# Tuning a nanobody against Haemophilus influenzae CGSHiGG_01960

The starting design is a 124-residue nanobody that sits against the UPF0102 protein CGSHiGG_01960, mainly through CDR2 and CDR3. All structures and outcomes here are computed, so even the plausible ones are predictions rather than measurements.

Target sequence: MFSLKRQQGASFEHQARLFLESKGLTFIAANQNFKCGELDLIMNDKETIVFVEVRQRSHSAYGSAIESVDWRKQQKWLDAANLWLAKQNMSLEDANCRFDLIAFGKTPQDIQWIPNFLD

Starting nanobody: EVQLVESGGGLVRAGGSLRLSCAASLRTSSLRVNAMGWFRQDPGKEREFVAAIRWRPDFTSYPDSVKGRFTISKDNARNAVYLQMNNLKPEDTAVYYCAVFVLDRRYYRLNPYWGQGTQVTVSS

The two are predicted to dock like this:
């Protein structure tokens, strides 16, 4: 009888949530999907709604012109946030909100939190 | 709302170096630089990504064709980006375009702006 490979991997999104909760933020929602884009994680930091993008660090060569610096993905993120806020009768212009990045390296312990990533 | 000024192109022999510069002027206080970078284009072809740097954090990105030879850097105070191009090869010959990706915080819109282009020619 030999040991099976470990079945781990709390999702990086779940690990990001736990990390932010340890920093005093509270959970609102996760995995909100819209036709225009997706919201990975939404947290509350006192009076501020925090939209959190969770990714594992990787790089790719960008062969095409305009999409190569991730700006279209960032626009989709902003659009999805605005739609979610609209369901709360708010907007990006009105709401007290910010956009944070959590990036993981090779292991879950290699975590980088960048508040106000779109600032 | 945004103006770009590029410089630094020219003619150089294979193995040589050039440094490109690009500065962005943002006309209103609601505009924020999100990222800047360089693209290049041969006549009749699509623009090819060359290098980019995010404004915060300053993550850099390069395609394999230029890794180790090209280095992008920035000057936050000037909203400027620089491309150091070393060990140039004839296939690096192209028009190089600066790009700036700007967040307009009034409307939460990201827009690209492009420079006029500067010719880089690498002779054998």
């Amino acid at each position: 009888m030999f040991s099976l490979k470990r079945q781990q991997g709390a999702s990086f999104e779940h690990q990001a949530r736990l990390f932010l909760e340890s920093k005093g933020l509270t959970f609102i929602a996760a995995n909100q999907n819209f036709k225009c884009g997706e919201l990975d994680l939404i947290m509350n930091d006192k009076e501020t709604i925090v939209f959190v993008e969770v990714r594992q660090r990787s790089h790719s060569a960008y062969g095409s012109a305009i999409e190569s610096v991730d700006w279209r993905k960032q626009q989709k993120w902003l659009d999805a946030a605005n739609l979610w806020l609209a369901k709360q009768n708010m907007s990006l212009e009105d709401a007290n909100c910010r956009f944070d990045l959590i990036a993981f390296g090779k292991t879950p312990q290699d975590i980088q939190w960048i508040p106000n990533f779109l600032d | 709302e945004v103006q770009l000024v590029e410089s630094g192109g020219g003619l150089v022999r294979a193995g040589g170096s050039l440094r490109l510069s690009c500065a962005a002027s943002l006309r209103t206080s609601s505009l924020r630089v999100n990222a800047m970078g360089w693209f290049r284009q041969d006549p009749g072809k699509e623009r090819e990504f060359v290098a980019a740097i995010r404004w915060r954090p300053d993550f850099t990105s390069y395609p394999d064709s230029v890794k180790g030879r090209f280095t992008i850097s920035k000057d936050n105070a000037r909203n400027a980006v620089y491309l150091q191009m070393n060990n140039l090869k004839p296939e690096d010959t192209a028009v190089y375009y600066c790009a700036v990706f700007v967040l307009d915080r009034r409307y939460y819109r990201l827009n690209p702006y492009w420079g006029q282009g500067t010719q880089v020619t690498v002779s054998s």

Numbering runs sequentially along each chain, with no antibody scheme applied. The binder's CDR3 lies along the target helix carrying W71, Q74 and Q75, while CDR2 reaches the target's C-terminal stretch from I114 to F117. Each round mutates the parent sequence, meaning the best design so far.

## Round 1: position 34

N to S at position 34 has a predicted effect that is unfavorable for binding. In CDR1, N34 hydrogen bonds to target Q74, which the shorter serine only grazes. The pose shifts and binder R54 also loses its bond to Q74, so the cost probably extends beyond one side chain.

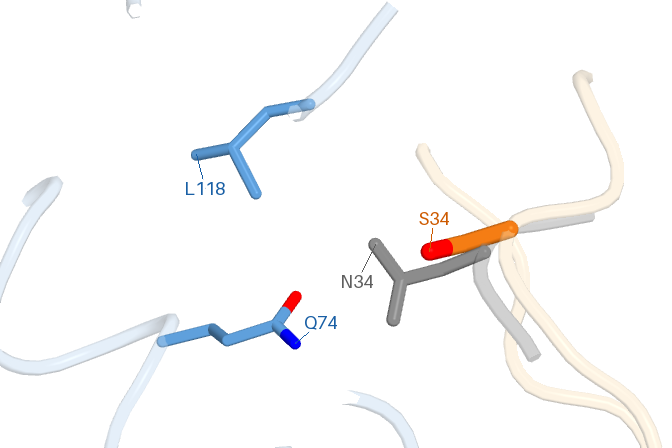
N to S at position 34 near target Q74 and L118, with the old side chain gray, the new one orange and target residues blue. The close-ups each come from a single predicted structure, whose polar contacts are dashed; some don't hold up in repeat predictions, and the text doesn't count them.

## Round 2: positions 101 and 108

Model output for F to W at position 101 plus Y to M at position 108: impaired binding. Both sit in CDR3. W101 keeps target W71 but loses V69. M108 adds target L78 and F99 to the L92 contact, but drops the backbone hydrogen bond to Q75. The pose moves, and neither mutation can be blamed alone.

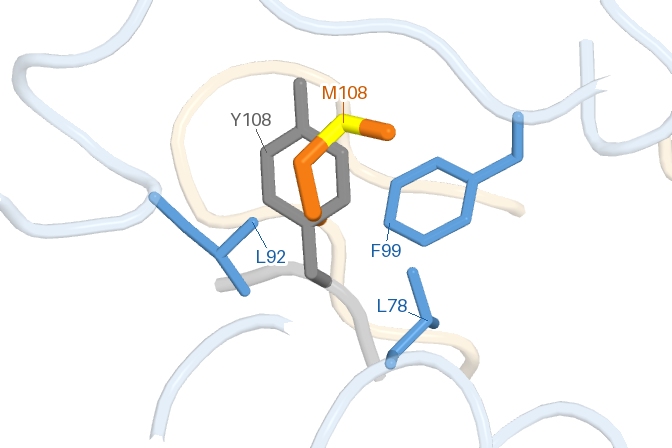
Y to M at position 108, with target L78, L92 and F99.

## Round 3: positions 34 and 54

The variant with N to G at position 34 and R to H at position 54 looks, in the model, like a worse binder than the parent sequence. Both hydrogen bonds to target Q74 disappear, and CDR2's H54 lacks the arginine's packing against target F117. New contacts elsewhere apparently fail to compensate.

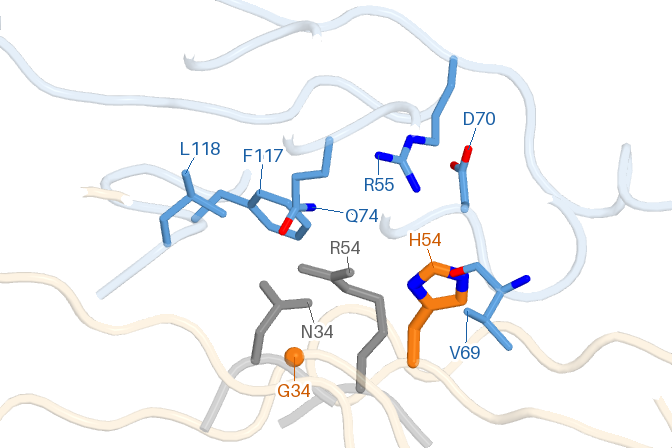
R to H at position 54 and N to G at position 34, with target R55, V69, D70, Q74, F117 and L118.

## Round 4: positions 61 and 112

With S to M at position 61 and P to F at position 112, the binder is expected to bind far less avidly than the parent sequence. S61 in CDR2 has no stable target contact, while P112 in CDR3 rests on target W71. The variant cannot be placed reliably, so contacts offer no explanation.

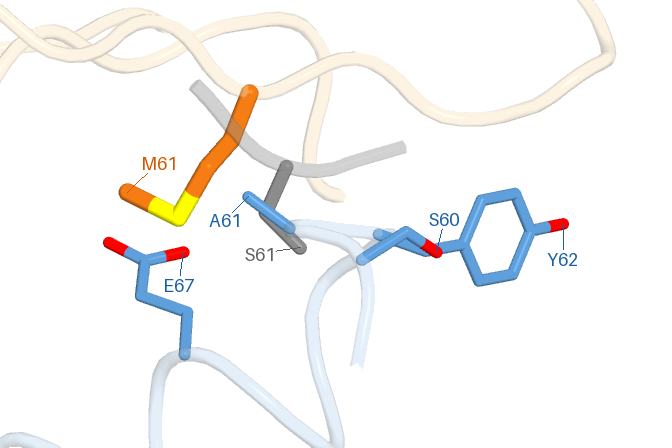
S to M at position 61, with target S60, A61, Y62 and E67.

## Round 5: position 59

F to L at position 59 is predicted to be about neutral for binding. This CDR2 residue loses its contact with target I114, while framework F49 gains target I66, perhaps an even trade. The parent sequence keeps F59.

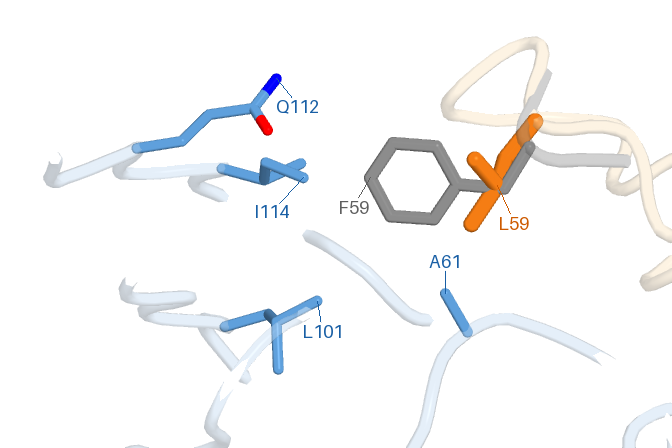
F to L at position 59, with target A61, L101, Q112 and I114.

## Round 6: position 101

For F to T at position 101, the model reports improved binding. Threonine keeps target W71 and gives up packing on V69, while binder F59 picks up target Y62. A smaller side chain may let the loop settle more comfortably. T101 is carried forward.

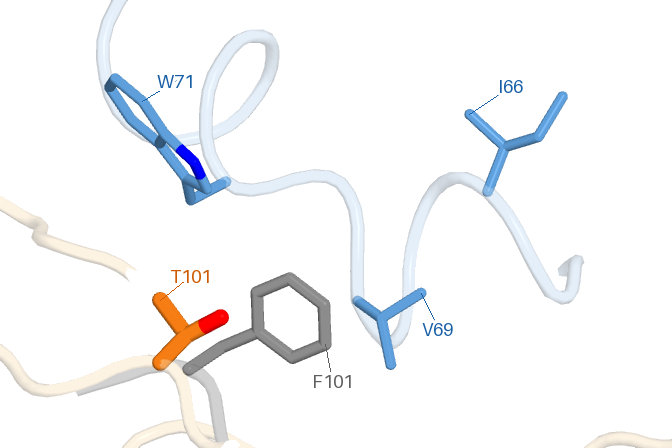
F to T at position 101, with target I66, V69 and W71.

## Round 7: position 101

The variant with T to Y at position 101 looks like a weaker binder than the parent sequence in the prediction. Both residues touch target W71, so contacts alone don't explain it. Still, threonine now outperforms both phenylalanine and tyrosine, suggesting limited room for a ring.

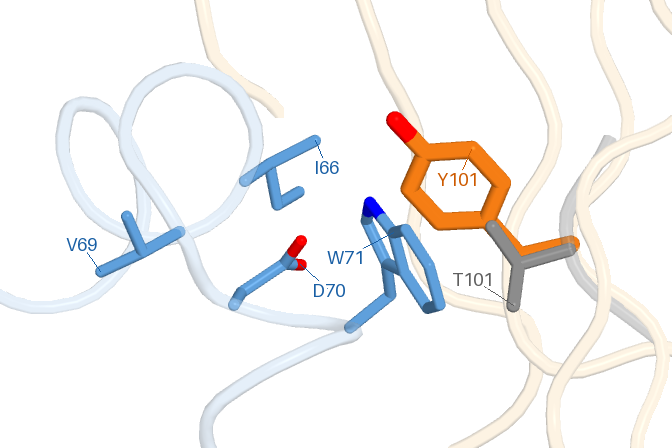
T to Y at position 101, with target I66, V69, D70 and W71.

## Round 8: position 52

With A to S at position 52, the modelled binder should bind about as avidly as the parent sequence. This CDR2 alanine has no consistent target contact at this stage, and serine merely brushes target G63. A52 stays.

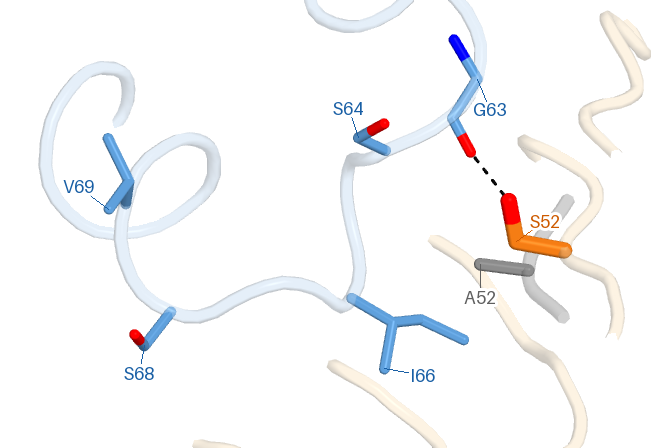
A to S at position 52, with target G63, S64, I66, S68 and V69.

## Round 9: position 34

N to I at position 34 has a computed effect that is favorable for binding. By now N34 only skims target Q74 and L118, leaving no steady hydrogen bond to lose. Isoleucine also touches lightly, but binder A35 now packs against target S68 and V69, and F49 against I66. The benefit may be better seating of these other residues. I34 joins the parent sequence.

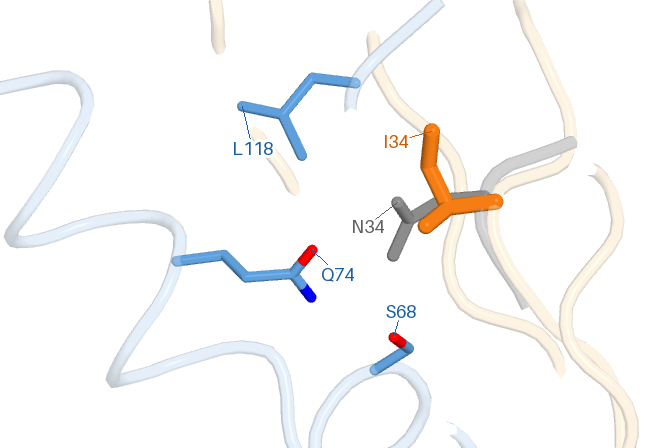
N to I at position 34, with target S68, Q74 and L118.

## Round 10: position 56

Model output for R to N at position 56: essentially unaltered binding. In CDR2, R56 hydrogen bonds to the backbone of target P115 and N116. Asparagine retains the N116 bond, which suggests the positive charge is dispensable. R56 remains.

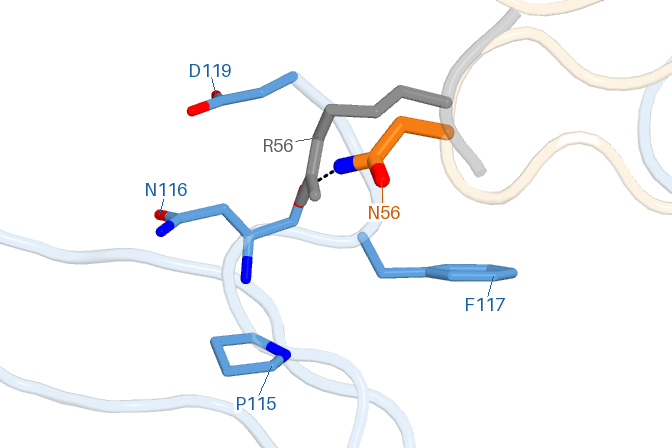
R to N at position 56, with target P115, N116, F117 and D119.

## Round 11: positions 54 and 108

The variant with R to Q at position 54 and Y to W at position 108 looks like a better predicted binder than the parent sequence. R54 hydrogen bonds to target S68, Q74 and the F117 backbone. Q54 keeps S68, lets go of the other two, bonds to target R55 and packs against A65.

W108 preserves the backbone bond to target Q75 and the L92 packing, adding F99 and a hydrogen bond to the L92 backbone, which suits an indole's broad face and NH group. Binder R32 also gains a salt bridge to target D119. Both mutations are kept, though the credit cannot be divided.

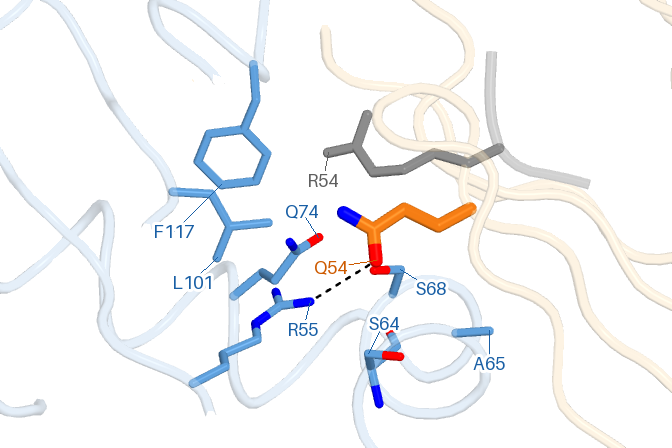
R to Q at position 54, with target R55, S64, A65, S68, Q74, L101 and F117.

## Round 12: position 54

With Q to I at position 54, the binder is expected to bind less avidly than the parent sequence. Isoleucine cannot make glutamine's hydrogen bonds to target R55 and S68, and only grazes R55 and Y62.

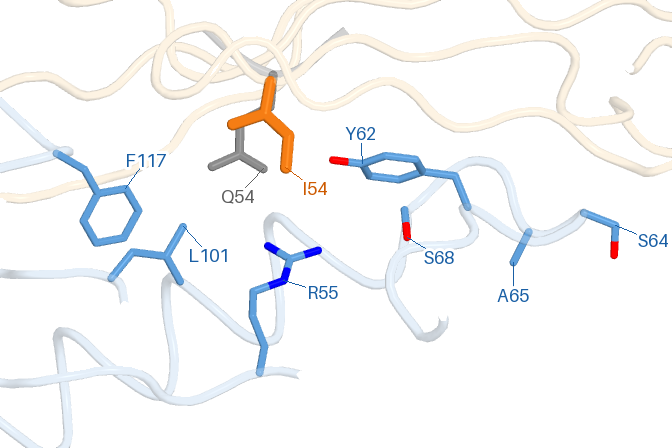
Q to I at position 54, with target R55, Y62, S64, A65, S68, L101 and F117.

## Round 13: position 54

Q to V at position 54 is predicted to be unfavorable for binding. The same hydrogen bonds vanish, and binder F59 loses target Q112, although binder L103 gains target L118. Both branched hydrophobes seem poorly matched to this polar spot.

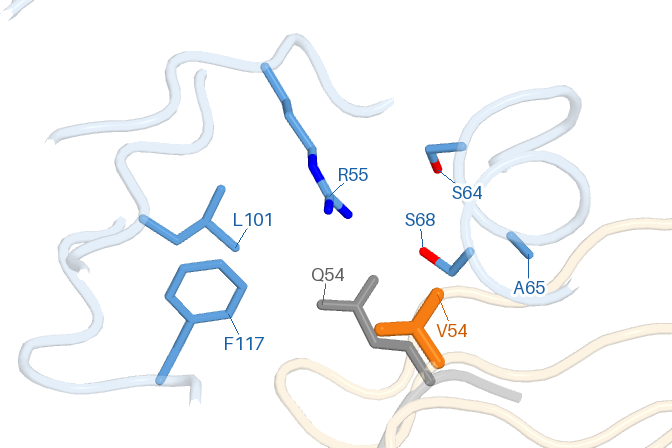
Q to V at position 54, with target R55, S64, A65, S68, L101 and F117.

## Round 14: positions 56 and 105

For R to M at position 56 plus R to P at position 105, the model reports severely impaired binding. M56 lies against target I114 and F117 without arginine's bonds to the backbone. P105 in CDR3 loses the salt bridge to target D119, and binder W108 loses its bond to target L92. Proline may also distort the loop, but the two effects cannot be separated.

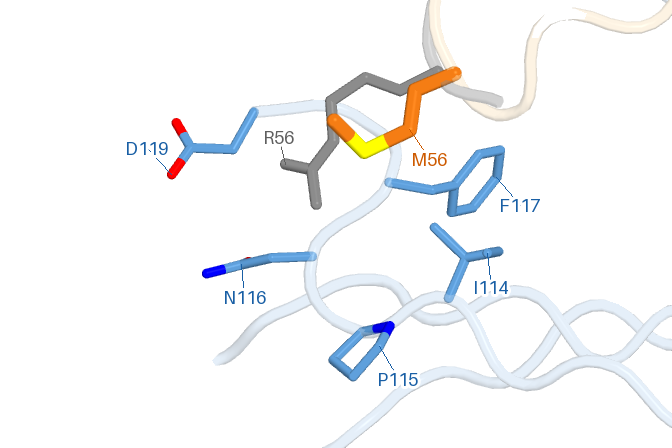
R to M at position 56, with target I114, P115, N116, F117 and D119.

## Round 15: position 54

The variant with Q to E at position 54 looks, by prediction, neither better nor worse at binding than the parent sequence. Glutamate forms a salt bridge with target R55 and still packs against S68, plausibly making up for glutamine's hydrogen bonds. Q54 stays.

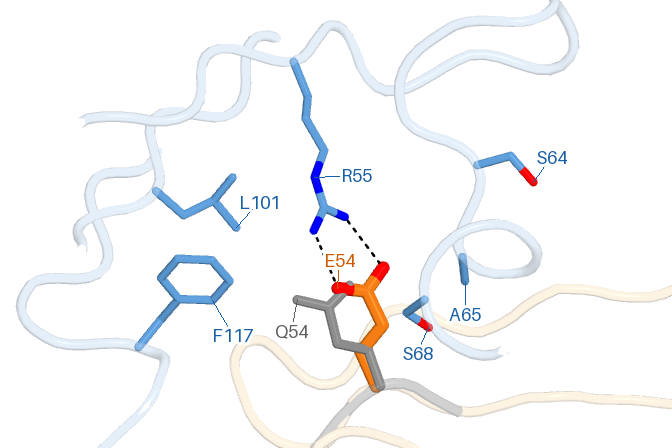
Q to E at position 54, with target R55, S64, A65, S68, L101 and F117.

## Round 16: position 56

With R to H at position 56, the modelled binder should bind less avidly than the parent sequence. Histidine trades target F117 for I114 and makes neither backbone hydrogen bond. Since asparagine keeps one and is tolerated, reaching that backbone appears to be what matters.

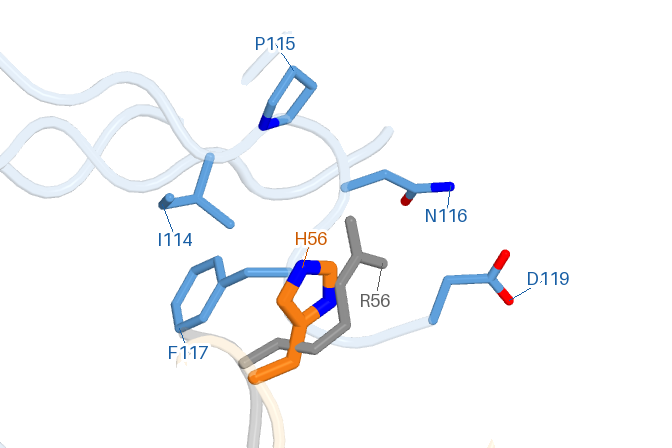
R to H at position 56, with target I114, P115, N116, F117 and D119.

## Round 17: positions 34 and 60

I to F at position 34 with T to D at position 60 has a computed effect that is unfavorable for binding. F34 packs more fully against target Q74 and L118, while D60 in CDR2 loses a faint touch on target A65. Binder R56 loses its bond to target P115, and F59 its contact with Q112. Either mutation might be unsettling CDR2.

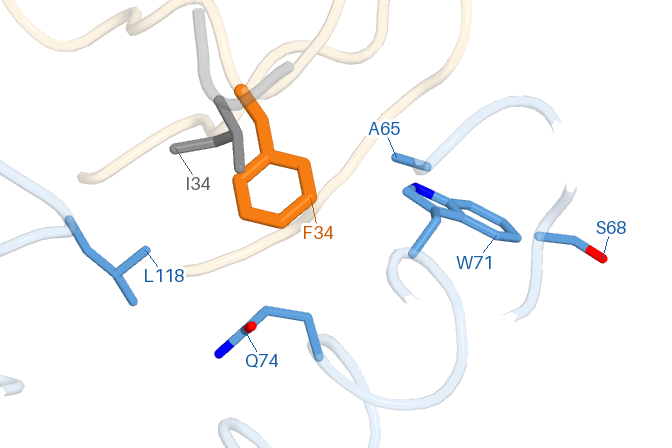
I to F at position 34, with target A65, S68, W71, Q74 and L118.

## What this target wants

The best design comes from round 11 and carries I34, Q54, T101 and W108. Its predicted binding is far better than the start's, with moderate confidence in the modelled interface.

Final nanobody: EVQLVESGGGLVRAGGSLRLSCAASLRTSSLRVIAMGWFRQDPGKEREFVAAIQWRPDFTSYPDSVKGRFTISKDNARNAVYLQMNNLKPEDTAVYYCAVTVLDRRYWRLNPYWGQGTQVTVSS

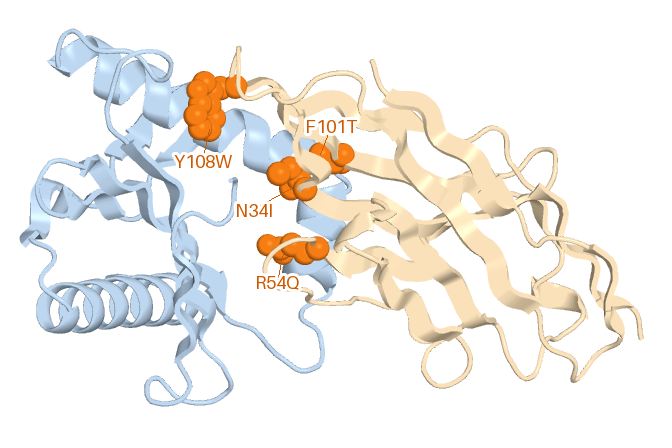
The final complex, with the target pale blue, the binder pale orange and side chains that differ from the start as orange spheres.

In CDR3, the predictions favor a small polar residue at 101, where threonine ends up packing against target W71 and hydrogen bonding to the S68 and V69 backbone. Binder L110 and P112 also cover W71, and W108 fits against target L92 and F99. Binder R32 and R105 pair with target D119, and R109 with D79, though none of these arginines is tested alone.

In CDR2, the predictions favor glutamine or glutamate at 54, facing target R55 and S68, and arginine or asparagine at 56 to reach the N116 backbone. In CDR1, isoleucine is the preferred residue tried at 34.

They disfavor aromatic rings at 101, branched hydrophobes at 54, serine at 34 and histidine at 56. The largest predicted losses come from the paired mutations that remove P112 or put proline at 105, so treat both positions cautiously.